Q: The target is phage antitermination protein Q from Moraxella: MSKQTVGFVDLYEWGRWVRQDSDRLGYQSPWLLLMRNNVQISRTPAPAISDDEAMTIDAAVAKLARHSLVLHRVLCYHYICGWSLRRIARAYLTPLEYGADSNKRVSVYAAQALLARAEGFVHGTIENG

The starting binder is: SEEELKELKEDAKELIKFFRVLLKLQVKYKKNKEKAEEIKEALAETSSFISYAIKQINKLENQ

In silico complex, binder last:
């Protein structure tokens, strides 16, 4: 990195922050609120990132939602709900792409590519932001 | 296969739970037009995914 040091983005810790019971979250889409309410919250220690760091990431995720609903959903299913890429491909992407009457399936690799694009968007948004 | 069928049934159960919570949120946010529209869209999307999962389960059970 003579290369610039990019601000550290920890989507795993952001997901943990979203799953905490917190009154400080402002306006949220119903999808994000619903995902938090359906995820079991353990008595684990607080996330390793600060509230300010988490809110910066959350703002970028909100911008992702305005950019691409699909990328946003894939990111949230993975990091908030804990869905595997296989479950995302099977339960979300396949019916979205092909509907109920097709034998075609979205691969786990395609789900991985979408997750990587969502991650890149969030990282780029924070870096350029 | 038996494992694939089991996974699909689990997916359907999670989607149905999701749908039920969306119905509760629809009542809660009835007066907020922006959130109400997002919830309406989410209900339609989730219903479609439930229908897909049930159809796949039926295909596997009929083989």
């Amino acid at each position: 990195m003579s290369k610039q040091t990019v601000g550290f983005v920890d989507l795993y810790e952001w997901g943990r922050w979203v799953r905490q019971d917190s009154d400080r979250l402002g306006y949220q889409s119903p999808w994000l609120l619903l995902m938090r309410n359906n995820v079991q919250i353990s008595r684990t220690p607080a996330p390793a990132i600060s509230d300010d760091e988490a809110m910066t990431i959350d703002a970028a995720v909100a911008k992702l939602a305005r950019h691409s609903l699909v990328l946003h959903r894939v990111l949230c299913y993975h990091y908030i709900c804990g869905w595997s890429l296989r479950r995302i491909a099977r339960a979300y992407l396949t019916p979205l792409e092909y509907g109920a009457d097709s034998n075609k399936r979205v691969s786990v690799y395609a789900a991985q590519a979408l997750l990587a694009r969502a991650e890149g968007f969030v990282h780029g948004t924070i870096e350029n932001g | 296969s038996e494992e694939e069928l089991k996974e699909l049934k689990e997916d359907a159960k999670e989607l149905i739970k999701f749908f039920r919570v969306l119905l509760k949120l629809q009542v809660k946010y009835k007066k907020n037009k922006e959130k109400a529209e997002e919830i309406k869209e989410a209900l339609a999307e989730t219903s479609s995914f439930i229908s897909y999962a049930i159809k796949q389960i039926n295909k596997l059970e009929n083989q």

A: All structures and shifts in binding discussed here are computed, and none has been checked by experiment.

Q: The first mutant is K59H, in the binder's second helix. Is it predicted to be beneficial, detrimental or neutral?

A: K59 has no reliable contacts, since the starting binder cannot be placed confidently on the target. The prediction is detrimental. The mutant's placement is also uncertain, so contacts offer no explanation.

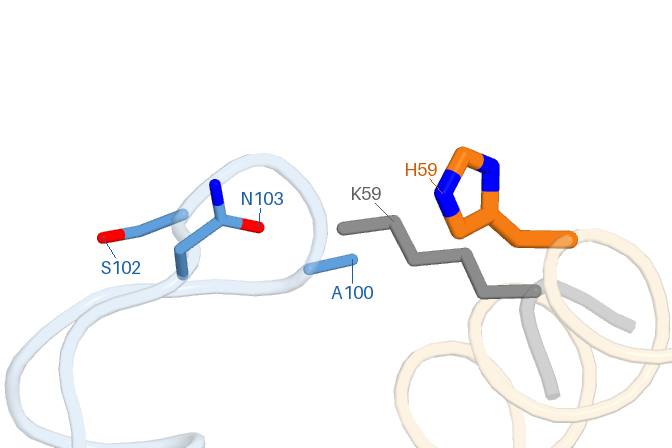
K59H near target A100, S102 and N103, with the old side chain gray, the new one orange and target residues blue. The close-ups each come from a single predicted structure, whose polar contacts are dashed; only those that persist from model to model count as bonds in the text.

Q: Is E45R, in the same helix, expected to bind worse than the starting design?

A: Yes, worse. The charge is reversed, but neither residue can be assigned partners.

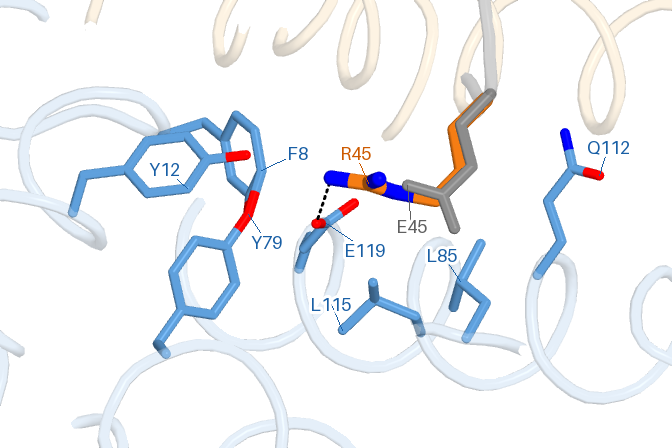
E45R near target F8, Y12 and Y79, with the old binder laid onto the new pose.

Q: Consider E7Q, in the first helix. Does it raise, lower or preserve predicted binding?

A: It lowers it. A negative charge is gone, though without a trustworthy pose the cause is unclear.

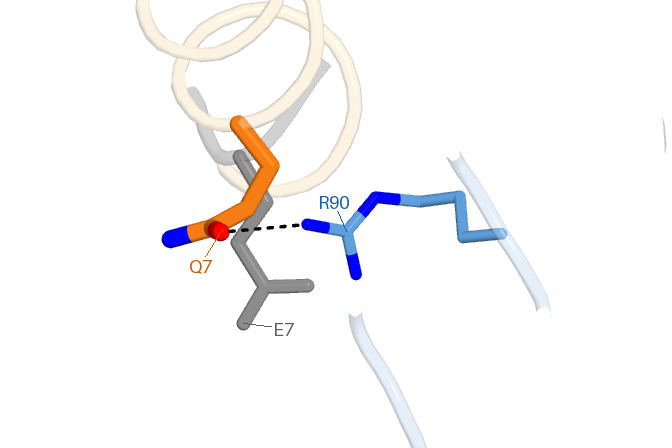
E7Q beside target R90.

Q: L22M/K35L/E38D alters both helices, at positions with no established contacts. Which label does the prediction give it?

A: Detrimental. The binder still has no settled position, and no single change can be blamed.

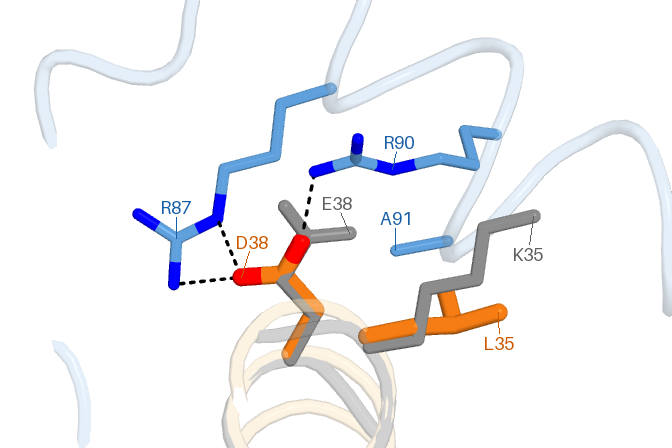
E38D and K35L near target R87, R90 and A91, with the old binder laid onto the new pose.

Q: Is E38N alone predicted to be worse?

A: Yes. Swapping the acid for a shorter amide leaves the placement unresolved, so the starting design remains the current lead.

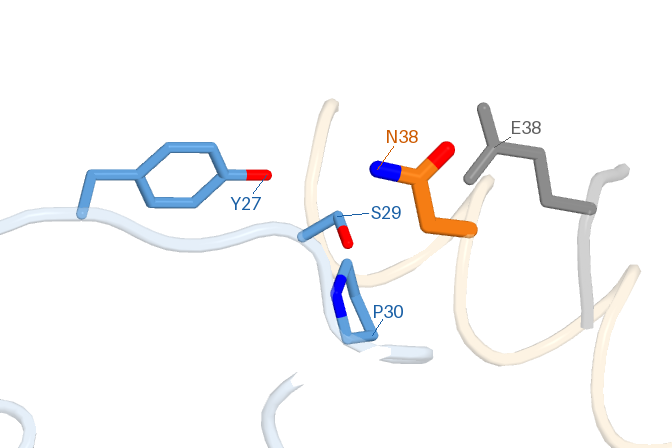
E38N near target Y27, S29 and P30.

Q: F18L replaces a first-helix aromatic that has no defined partners. What happens to modelled binding?

A: It rises, and this becomes the current lead. A credible pose appears, with L18 against target L34 and W83. Leucine may fit that hydrophobic surface more easily than a rigid ring does.

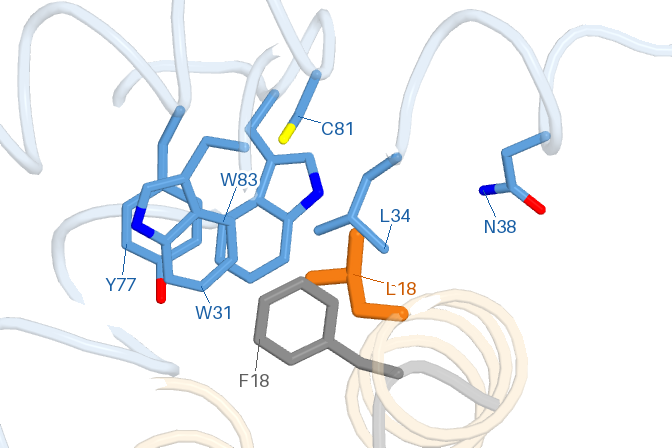
F18L among target W31, L34, Y77 and W83.

Q: L18E changes the leucine touching target L34 and W83. Beneficial, detrimental or neutral?

A: Strongly detrimental in the prediction. The pose becomes unreliable again, suggesting that this version of the binder depends on the leucine's packing.

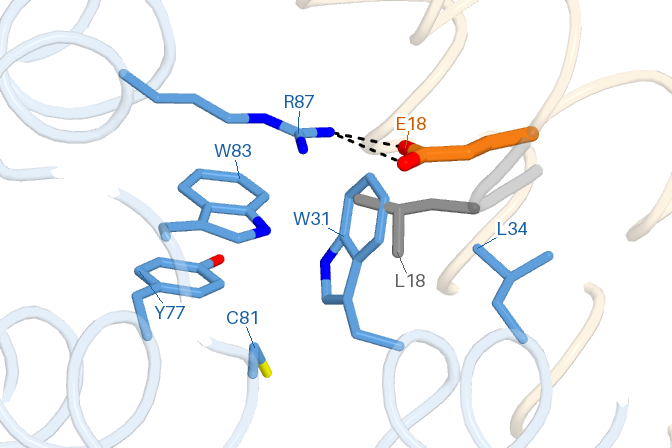
L18E among target L34, W83 and R87.

Q: Binder F49, in the second helix, rests on target Y92, P95 and L96. Is F49M expected to be worse than the current lead?

A: No, it is far better, and it is carried forward. M49 lies against target Y77, W83 and Y92, where its flexible chain probably adapts to the aromatic rings. The gain comes despite binder Y52 leaving target G99 and binder K59 losing a hydrogen bond to the backbone of target A100.

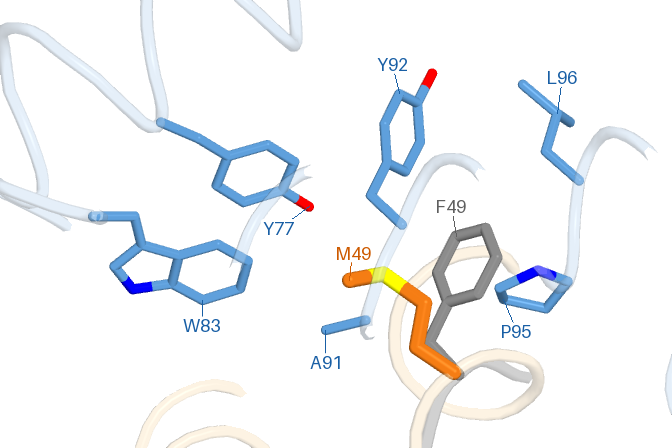
F49M among target Y77, W83, Y92, P95 and L96.

Q: Consider L18M/E45R/Y52H. Binder L18 touches target L34, E45 touches target W31 and forms a salt bridge with R73, and Y52 sits on target P95 and A100. How does predicted binding respond?

A: It falls sharply, and the binder can no longer be placed with confidence. Arginine facing target R73 could turn attraction into repulsion, but the three effects cannot be separated.

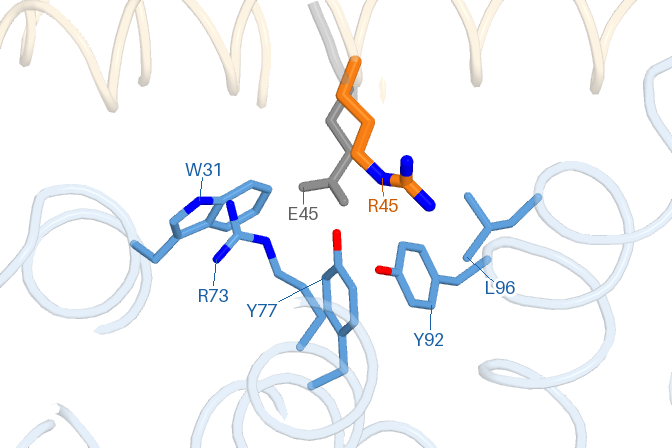
E45R near target W31, R73 and Y92, with the mutant laid onto the earlier design's pose.

Q: What is the predicted label for M49E, at the methionine contacting target Y77, W83 and Y92?

A: Strongly detrimental. No dependable pose remains. Burying a carboxylate among those rings would likely cost its hydration while sacrificing hydrophobic packing.

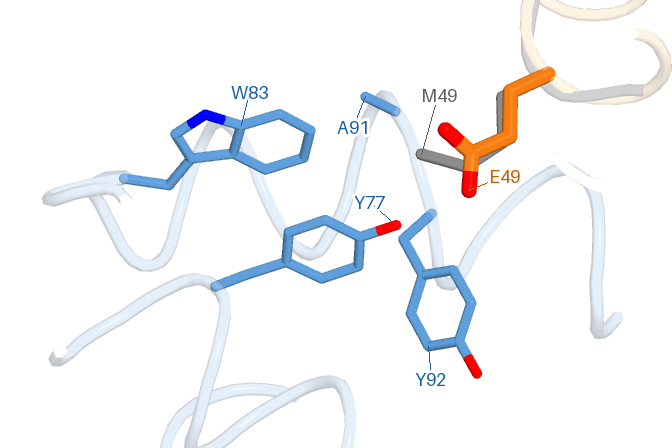
M49E near target Y77, W83 and Y92, with the mutant laid onto the earlier design's pose.

Q: E45Y replaces the glutamate that touches target W31 and pairs with R73. Is it modelled as worse than the current lead?

A: Yes, much worse. Tyrosine leans on R73, but the salt bridge and the W31 contact are gone. This position seems to need its negative charge.

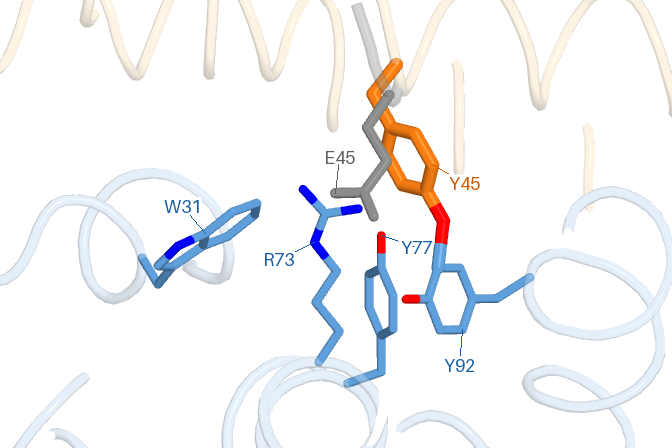
E45Y among target W31, R73, Y77 and Y92.

Q: Consider L18E in the current lead, which carries M49 and whose L18 touches target L34. Does it raise, lower or preserve computed binding?

A: It raises it, and the change is kept. E18 lies against target L34 and N38. The same change was very damaging alongside F49, so perhaps M49 now anchors the binder well enough to spare the leucine. The new contacts alone do not explain the gain.

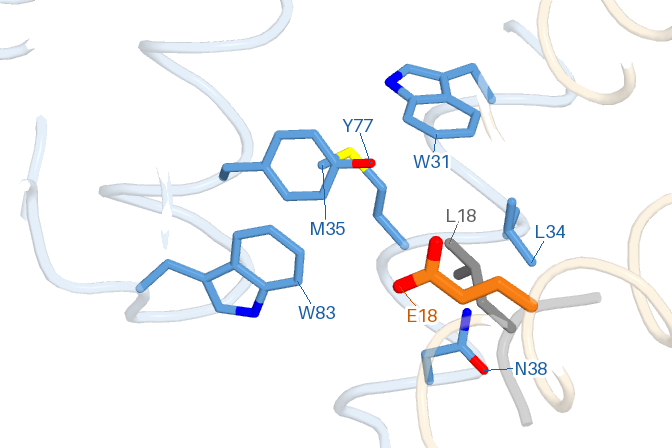
L18E among target W31, L34, N38 and W83.

Q: Next is L8Y/E38L/S48L. Binder L8 rests on target R90, E38 hydrogen-bonds to target S29, and S48 only grazes target P95. Which label is predicted?

A: Beneficial, making this the current lead. Y8 stays on R90, L38 meets target M35, and L48 covers target P95, G99 and A100. The binder shifts, so that its D11 reaches target A91, its M49 leaves A91, and its E18 trades target N38 for packing and a hydrogen bond with W31. Added hydrophobic contact plausibly helps, though no one change can take the credit.

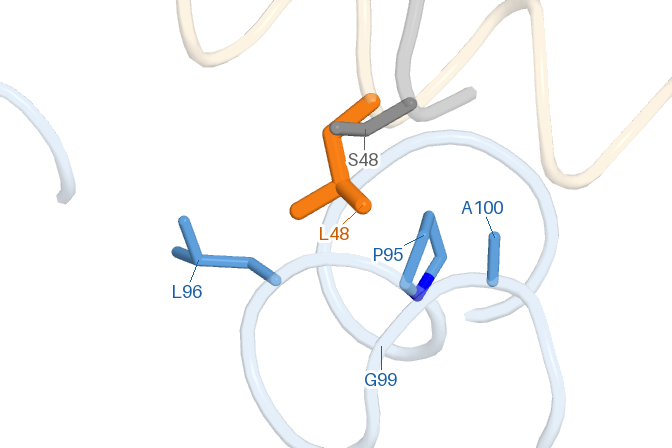
S48L beside target P95, L96, G99 and A100.

Q: Binder L22, in the first helix, sits against target W31. Is L22Q expected to be worse?

A: No, they are comparable, and the current lead stays. Q22 just brushes target L34. The pose moves, bringing binder L25, Y29 and K35 onto target L33, while binder D11 loses target A91 and binder E14 loses target W83. These gains and losses may cancel.

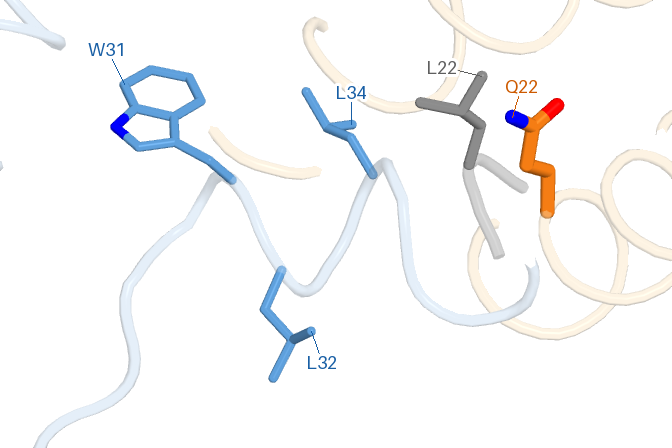
L22Q near target W31, L32 and L34.

Q: Consider L48F, at the leucine covering target P95, G99 and A100. What does it do to predicted binding?

A: It lowers it. F48 touches target P95 and L96 instead, and the binder shifts, again losing its D11 contact with target A91 and its E14 contacts with target W83. The ring may be too bulky to lie along the loop at G99 and A100.

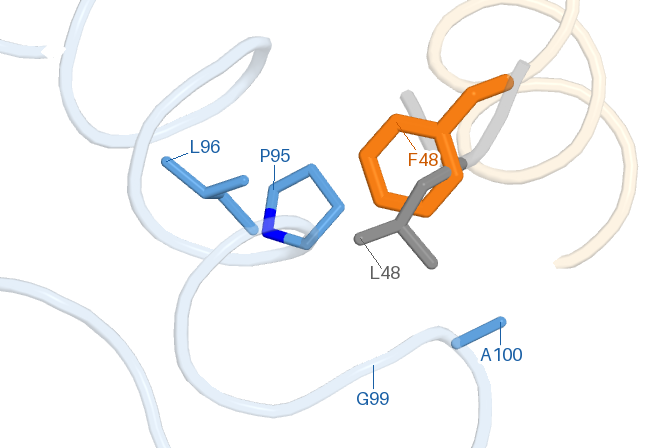
L48F beside target P95, L96, G99 and A100.

Q: Binder D11, in the first helix, forms salt bridges with target R87 and R90 and touches A91. Is D11F predicted to be beneficial, detrimental or neutral?

A: Neutral, so it is not kept. F11 packs against R87 and A91. As the pose adjusts, binder E4 pairs with target R90, and binder E18 hydrogen-bonds to the backbone of target N37. Binder E7 and Y8 lose their packing on R90, and binder E14 its hydrogen bond to target W83. The new interactions apparently offset the lost ones.

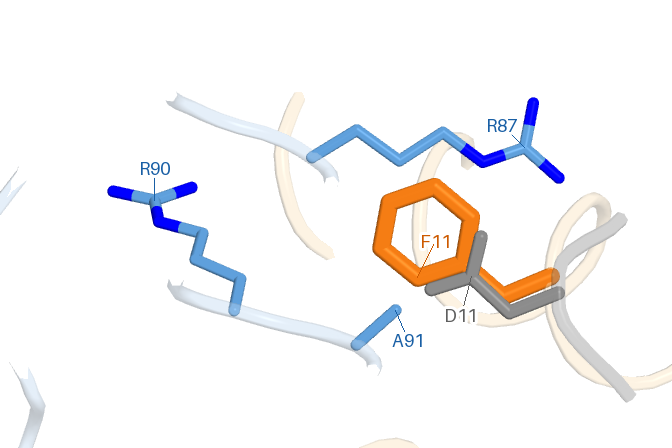
D11F beside target R87, R90 and A91.

Q: Which design is best overall?

A: The one carrying L8Y/F18E/E38L/S48L/F49M, which has a confidently modelled interface and is predicted to bind far better than the start: SEEELKEYKEDAKELIKEFRVLLKLQVKYKKNKEKAELIKEALAETSLMISYAIKQINKLENQ

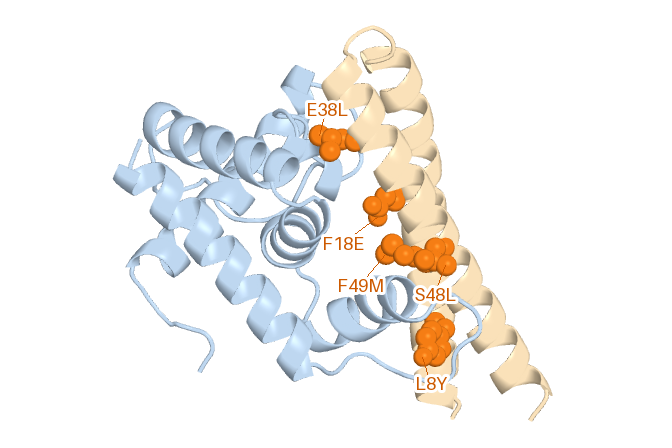
The whole final complex, with the target pale blue, the binder pale orange and side chains that differ from the start as orange spheres.

Q: What does this target want from a binder?

A: The predictions favor hydrophobic packing surrounded by acids that meet the target's arginines. The clearest preferences are a flexible, nonpolar methionine at binder position 49, against target Y77, W83 and Y92, and glutamate at 45, pairing with target R73 and hydrogen-bonding to Y92. With M49 present, they also favor glutamate at 18, which in the final model pairs with R73 and hydrogen-bonds to target W31 and Y77.

Leucine is preferred to phenylalanine at binder position 48, over target P95, G99 and A100. Binder Y8 on target R90 and L38 on target M35 are supported only as a group with L48. Binder E7, D11 and E14 pair with the target's R86, R87 and R90 cluster, although position 11 tolerates phenylalanine, just as 22 tolerates glutamine.

The predictions argue against glutamate at 49, tyrosine and probably arginine at 45, and phenylalanine at 48 or 49. They also disfavor glutamate at 18 while 49 is still phenylalanine, so a change is best judged together with the rest of the interface.